# Fitting a helical minibinder to a DUF4158 domain

A surface that mixes exposed hydrocarbon with charged side chains sets a binder two tasks: to cover the nonpolar patches, and to leave the charges either paired or in water. This site on a DUF4158 domain-containing protein from Bacillales posed that problem, with leucines and isoleucines lying among basic and acidic residues. The starting binder, 63 residues long, met it with two helices and their connecting loop. All structures and outcomes here were computed, and none was measured.

Target sequence: MKKNWELEDLIEHFTLLSQEMRLIGNKTGETRLGFAVLLKFFQYQARFPYMKNEVPREVINYIAKQLNLSADLYKEYDWNGRSIKYHRAQIREYVGFRECTLDDIKQVLDWLRQEVLTHDLEIEWVKEKAVERFRNLQIEPPAAEHLDRLILCYT

Starting binder: QPMTPEQRRRYAEALIALGIDLVFGLVEQSPRNDKPLSDEDKAELFRYLREFMRDVRRKYLEQ

Co-folded model of the target and the binder:
Amino acid sequence: MKKNWELEDLIEHFTLLSQEMRLIGNKTGETRLGFAVLLKFFQYQARFPYMKNEVPREVINYIAKQLNLSADLYKEYDWNGRSIKYHRAQIREYVGFRECTLDDIKQVLDWLRQEVLTHDLEIEWVKEKAVERFRNLQIEPPAAEHLDRLILCYT
Amino acid sequence: QPMTPEQRRRYAEALIALGIDLVFGLVEQSPRNDKPLSDEDKAELFRYLREFMRDVRRKYLEQ
């Protein structure tokens, strides 16, 4: 996730649209804010946050303002509860993404063996293509914290 | 231009790390998924990872 957010970036990526307000529905309090944060984060990153504090405060503040809620309510959103599992499923369905499966990982490893090992491709290009492959197939990549860190390790 | 032995080693390590992250990423996420991996599924993933790592080592470290 980007480190510093200009207002123009917040407006472009984290503005709640009418259809999204309908998806949020009649949720209230921390679940309303938590759901909206999960939705906008997923639309931006093509994945959910790995942990609650991964979401930048500026993003939480901007979303909370649009909902007329205190940003502090985000702290009350139960990251380990039953509701967040339901919210993730609802958001995946709305965006058109699915959970990564065993077969998806096998296919990516096969692709690496068949394309990368036979063509000696640049490692940064390989990492970018792996991430792009998940997004283009609309698959939520597994524990993508590892994938993000791989990009940083090879400079 | 051919890679040096050190460049080949670092490249192979990077590819292996990517494969490890993909497999272990799914294994770690699996309990939270709607369809968690079975023990048999995990064994298959680890077999695929081992074969991938072997192919990478063979190409870049054993030549």

Each design was made from the best binder so far, called the baseline, and compared with it. Substitutions always refer to the binder.

## Both helices and their nonpolar partners

Lys59Arg altered a helix 2 lysine that lay against target Leu117, hydrogen-bonded to its backbone and formed a salt bridge with target Asp120. After the substitution, the binder was predicted to hold on about as tightly as the baseline. Arginine kept the polar contacts, suggesting that either cation could serve. Lysine was retained.

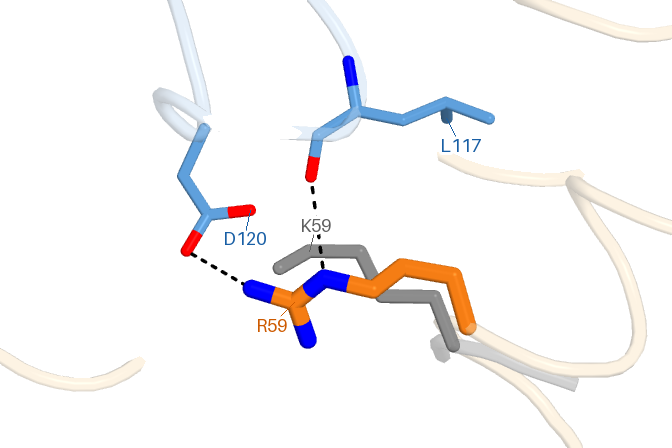
Lys59Arg beside target Leu117 and Asp120, with the old side chain gray, the new one orange and target residues blue. The close-ups each come from a single predicted structure, whose polar contacts are dashed; the discussion ignores those that don't recur across predictions.

Leu26Val shortened a helix 1 side chain that rested on target Cys100 and Ile105. In predicted binding, the variant was impaired. Its placement on the target was uncertain, but valine may have been too short to reach this patch, and its β-branching also suits helices less well.

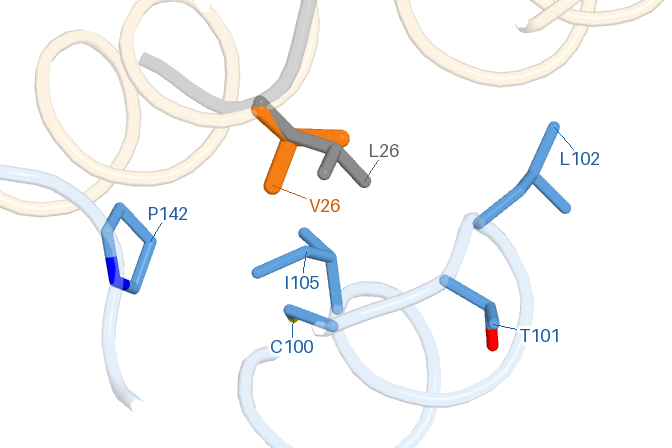
Leu26Val with target Cys100, Thr101 and Ile105.

The next design combined Tyr11Met, Val23Phe and Phe52Met. Binder Tyr11 had touched target Leu121 and Ile123 and hydrogen-bonded to the Leu121 backbone. Binder Val23 had grazed target Ile105 and Leu109, while binder Phe52 covered target Leu109, Leu112 and Arg113. Together the changes hurt modelled binding. Met11 touched target Val116 and Leu121 without the hydrogen bond, Phe23 found no lasting partner, and Met52 made only glancing contact. Lost hydrogen bonding or lost aromatic packing could have been responsible.

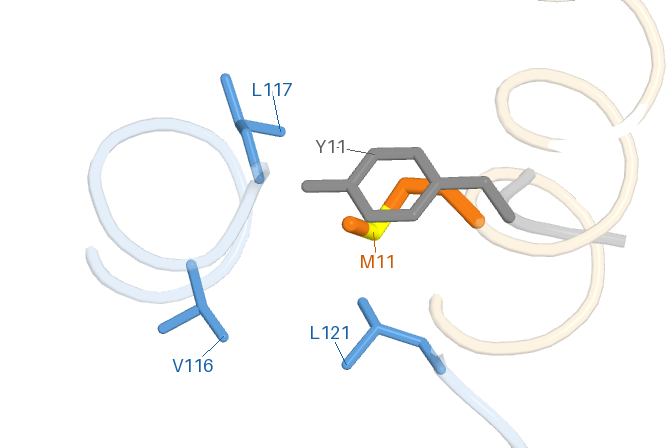
Tyr11Met near target Val116, Leu117 and Leu121, with the old binder laid onto the new pose.

Ala14Ile, Tyr48Asp and Glu51Asn were introduced together. On the target, the alanine had touched Ile123 and Tyr154, the tyrosine had lain against Lys106, and the glutamate had paired with Arg113. The variant was predicted to be affinity-lowering. Isoleucine kept the same partners, whereas Asp48 and Asn51 scarcely reached the target. Thinner contact along helix 2 was a plausible cause, though no substitution was isolated.

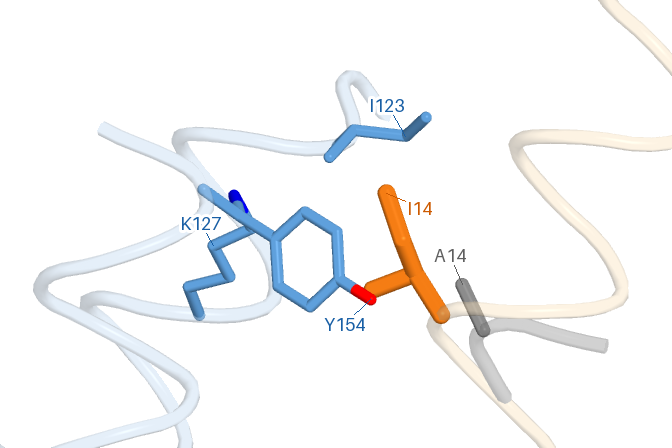
Ala14Ile with target Ile123, Lys127 and Tyr154.

## Along and around helix 1

Tyr11Phe, Leu18Ile and Asn33Val removed the hydroxyl bonded to target Leu121, reshaped a leucine touching target Leu112 and Leu150, and replaced an asparagine beside target Glu99. The resulting binder was expected to hold on more loosely than the baseline. No reliable pose emerged, so the missing hydroxyl and the added β-branching remained only possible explanations.

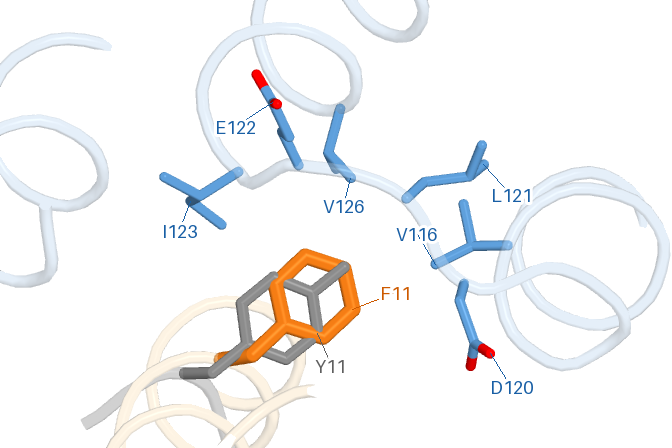
Tyr11Phe near target Asp120, Leu121 and Ile123.

Asp21Tyr replaced an aspartate that hydrogen-bonded to target His146 and touched target Leu150. Computed binding was impaired. The tyrosine instead reached the target's Pro142 backbone and Leu147, while binder Glu51 lost its salt bridge to target Arg113. The ring's new contacts apparently did not repay those given up.

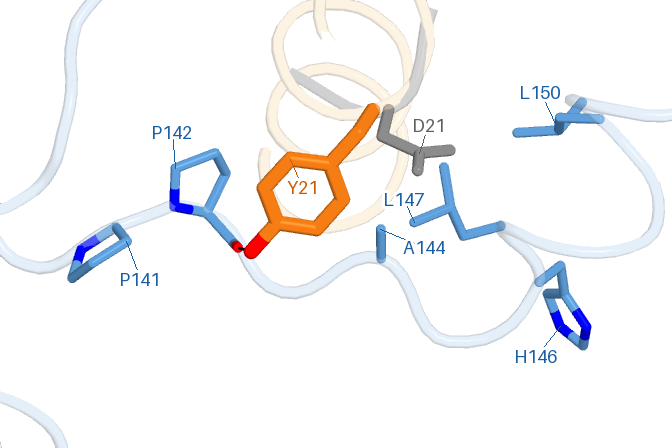
Asp21Tyr among target Pro142, His146, Leu147 and Leu150.

Arg10Glu reversed the charge of a residue with no persistent target contact. The change helped predicted binding, and this design became the baseline. Glutamate also stayed clear of the target. Elsewhere, binder Tyr48 gained a hydrogen bond to target Asp110 while other contacts lapsed. Direct contact did not explain the gain; relief of repulsion from binder Arg8 and Arg9 was one possibility.

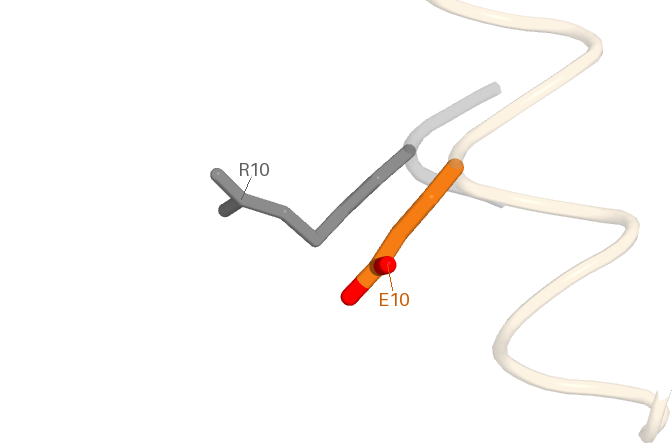
Arg10Glu, with no target residue close enough to draw.

Leu18Lys, Glu28Gln and Tyr60Gln came next. The leucine had rested on target Leu112, the glutamate had no regular partner, and the tyrosine had touched target Leu117 and hydrogen-bonded to target Asp120. The variant was computed to be strongly affinity-lowering. It could not be placed with confidence. Burying a lysine against hydrocarbon would be costly, although the other substitutions may have contributed.

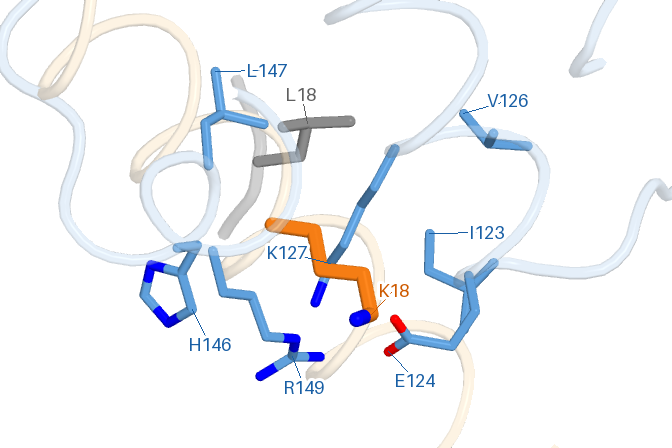
Leu18Lys laid onto the earlier design's pose, near target Ile123, Val126 and Leu147.

Asp21His exchanged an aspartate that now simply lay against target His146. Afterward, the modelled binder held the target more loosely than the baseline did. Like tyrosine, histidine moved to the target's Pro142 backbone and Leu147, and binder Tyr48 lost contact with target Asp110. Both results suggested that a small acidic residue suited position 21 better than a ring.

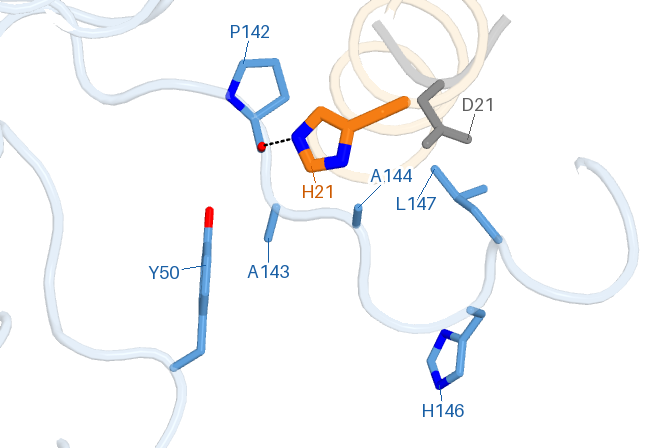
Asp21His with target Pro142, His146 and Leu147.

Glu13Ala trimmed a side chain that had no lasting contact with the target. Binding was predicted to be impaired. Alanine touched target Tyr154, and binder Tyr11 drew away from target Asp120, but these shifts offered no clear explanation.

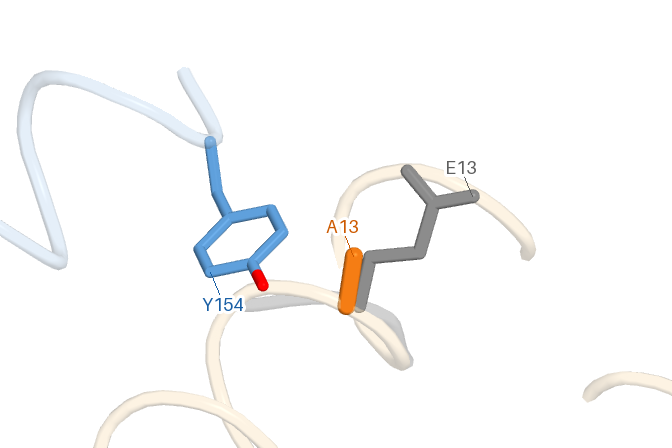
Glu13Ala beside target Tyr154.

Glu13Ala was then combined with Ala14Gly and Pro31Ala. Of the original residues, only Ala14 had steadily touched the target, at Ile123. The combination helped computed binding, and all three substitutions entered the baseline. Gly14 merely brushed target Ile123, and neither new alanine made sustained contact. However, binder Gln29 gained hydrogen bonds to the target's Glu140 and Pro141 backbone, as did binder Asn33 to target Glu99. Removing proline may have let the end of helix 1 settle. Since Glu13Ala alone had been unfavorable, the gain presumably required one or both of its companions.

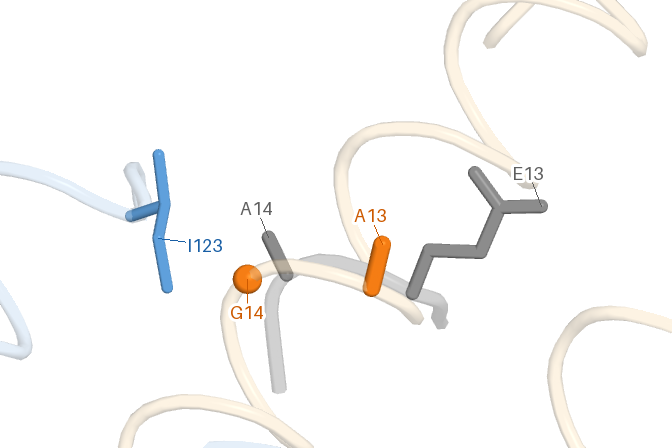
Ala14Gly and Glu13Ala with target Ile123.

## Helix 2 and the flank of helix 1

Tyr48Leu replaced a ring that spanned target Lys106, Leu109 and Asp110 and hydrogen-bonded to the last. The variant was predicted to be affinity-preserving, and the baseline stood. Leucine kept only the contact with target Lys106, suggesting that nonpolar bulk there sufficed without the hydrogen bond.

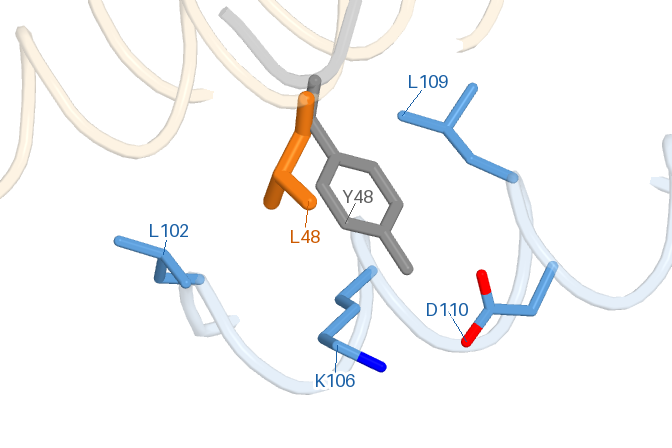
Tyr48Leu with target Lys106, Leu109 and Asp110.

Val56Trp enlarged a residue that touched target Leu117. With tryptophan, the binder was expected to hold on about as tightly as before, so valine stayed. The indole spread across target Leu112, Arg113, Val116 and Leu117, but binder Tyr60 lost target Leu117 and binder Gln29 lost its bond to target Glu140. Gains and losses may have cancelled.

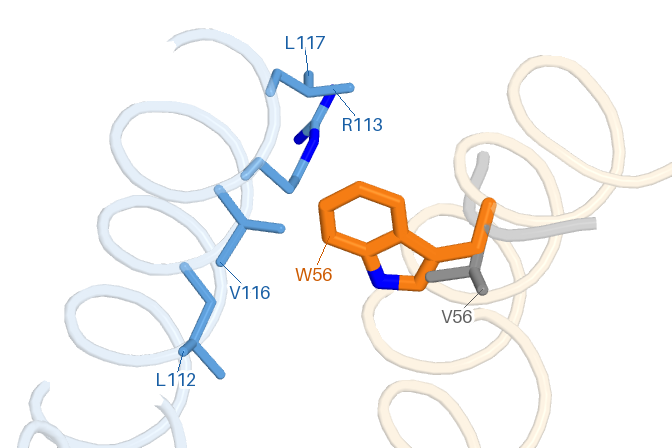
Val56Trp against target Leu112, Arg113, Val116 and Leu117.

Ile20Thr, Asp41Glu and Leu45Ala formed the next design. The isoleucine had no stable partner, the aspartate touched target Leu102, and the leucine touched target Leu102 and Ile105. Modelled binding was essentially unchanged, and the set was not adopted. Thr20 and Glu41 made no lasting contact, but Ala45 and binder Glu44 both met target Leu102, perhaps compensating for the lost bulk.

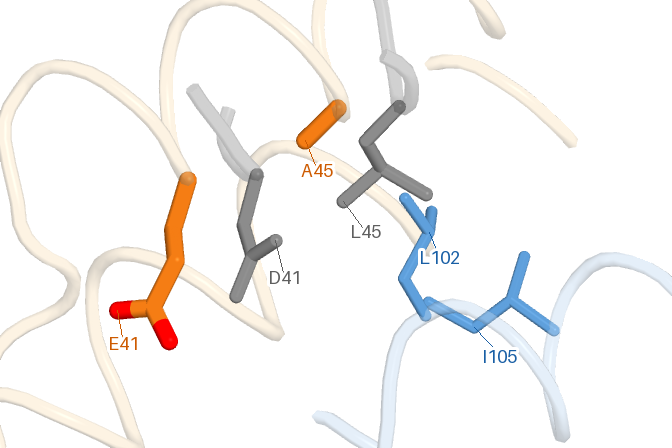
Leu45Ala and Asp41Glu with target Leu102 and Ile105.

Ile20Thr was also made alone, at the same helix 1 position without a steady partner. The change was neutral for predicted binding and was not carried forward. Threonine likewise stayed off the target, which probably explained the tolerance.

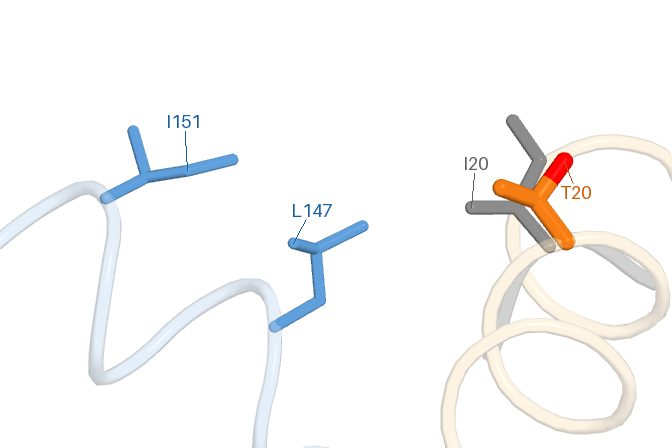
Ile20Thr near target Leu147 and Ile151.

## The target's acidic loops

Tyr11Arg replaced the ring that lay on target Leu121 and Ile123 and bonded to the Leu121 backbone. The variant was computed to be affinity-enhancing and became the baseline. Arginine gave up that packing but hydrogen-bonded to the backbones of target Asp120 and Leu121 and formed a salt bridge with target Glu122. This acidic loop appeared to favor a positively charged hydrogen-bond donor, which neither methionine nor phenylalanine had offered.

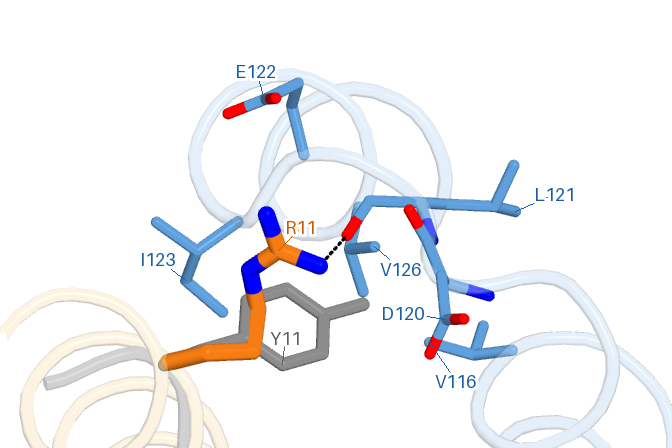
Tyr11Arg with target Asp120, Leu121, Glu122 and Ile123.

Asn33Ser shortened the residue that hydrogen-bonded to target Glu99. The binder was then predicted to hold on more loosely than the baseline. Serine found no steady partner, and neighboring binder Asp34 lost its salt bridge to target Lys85. Asparagine's reach probably helped to position the binder's connecting loop.

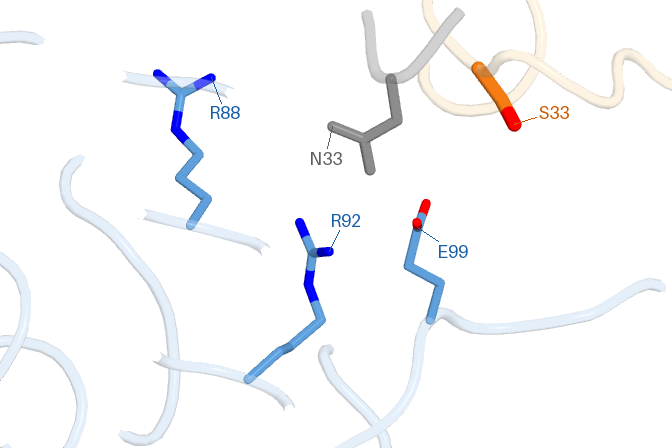
Asn33Ser with target Arg88, Arg92 and Glu99.

## The interface as a whole

The best design carried Arg10Glu, Tyr11Arg, Glu13Ala, Ala14Gly and Pro31Ala. Its predicted binding was far better than that of the starting binder, and its interface was modelled with confidence.

Final binder: QPMTPEQRRERAAGLIALGIDLVFGLVEQSARNDKPLSDEDKAELFRYLREFMRDVRRKYLEQ

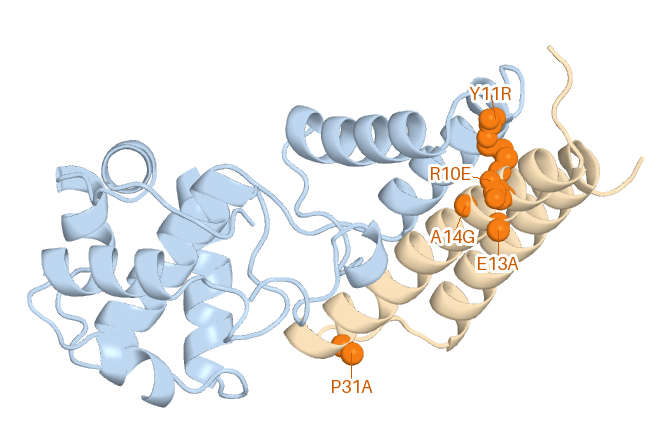
The final complex, with the target pale blue, the binder pale orange and side chains that differ from the start as orange spheres.

The predictions favored a nonpolar center with polar attachments around it. Binder Leu15, Leu18, Leu22, Leu26 and Phe52 covered the target's hydrocarbon, although among these only Leu26 was varied alone. At the edges, the preferred binder residues were arginine at 11 for the acidic loop, aspartate at 21, and asparagine at 33 within reach of target Glu99. Either lysine or arginine served at 59. Glu10 and the combination of Ala13, Gly14 and Ala31 were also favored, despite making little direct contact.

Binder positions 20, 41, 45 and 56 tolerated the substitutions tried, as 48 did leucine, without predicted gain. The predictions argued against shortening Leu26 or Asn33, placing a ring at 21, or making Glu13Ala alone. Less certainly, because the evidence came from combined substitutions, they discouraged a charge at 18, loss of the ring at 52, and a side chain unable to donate hydrogen bonds at 11.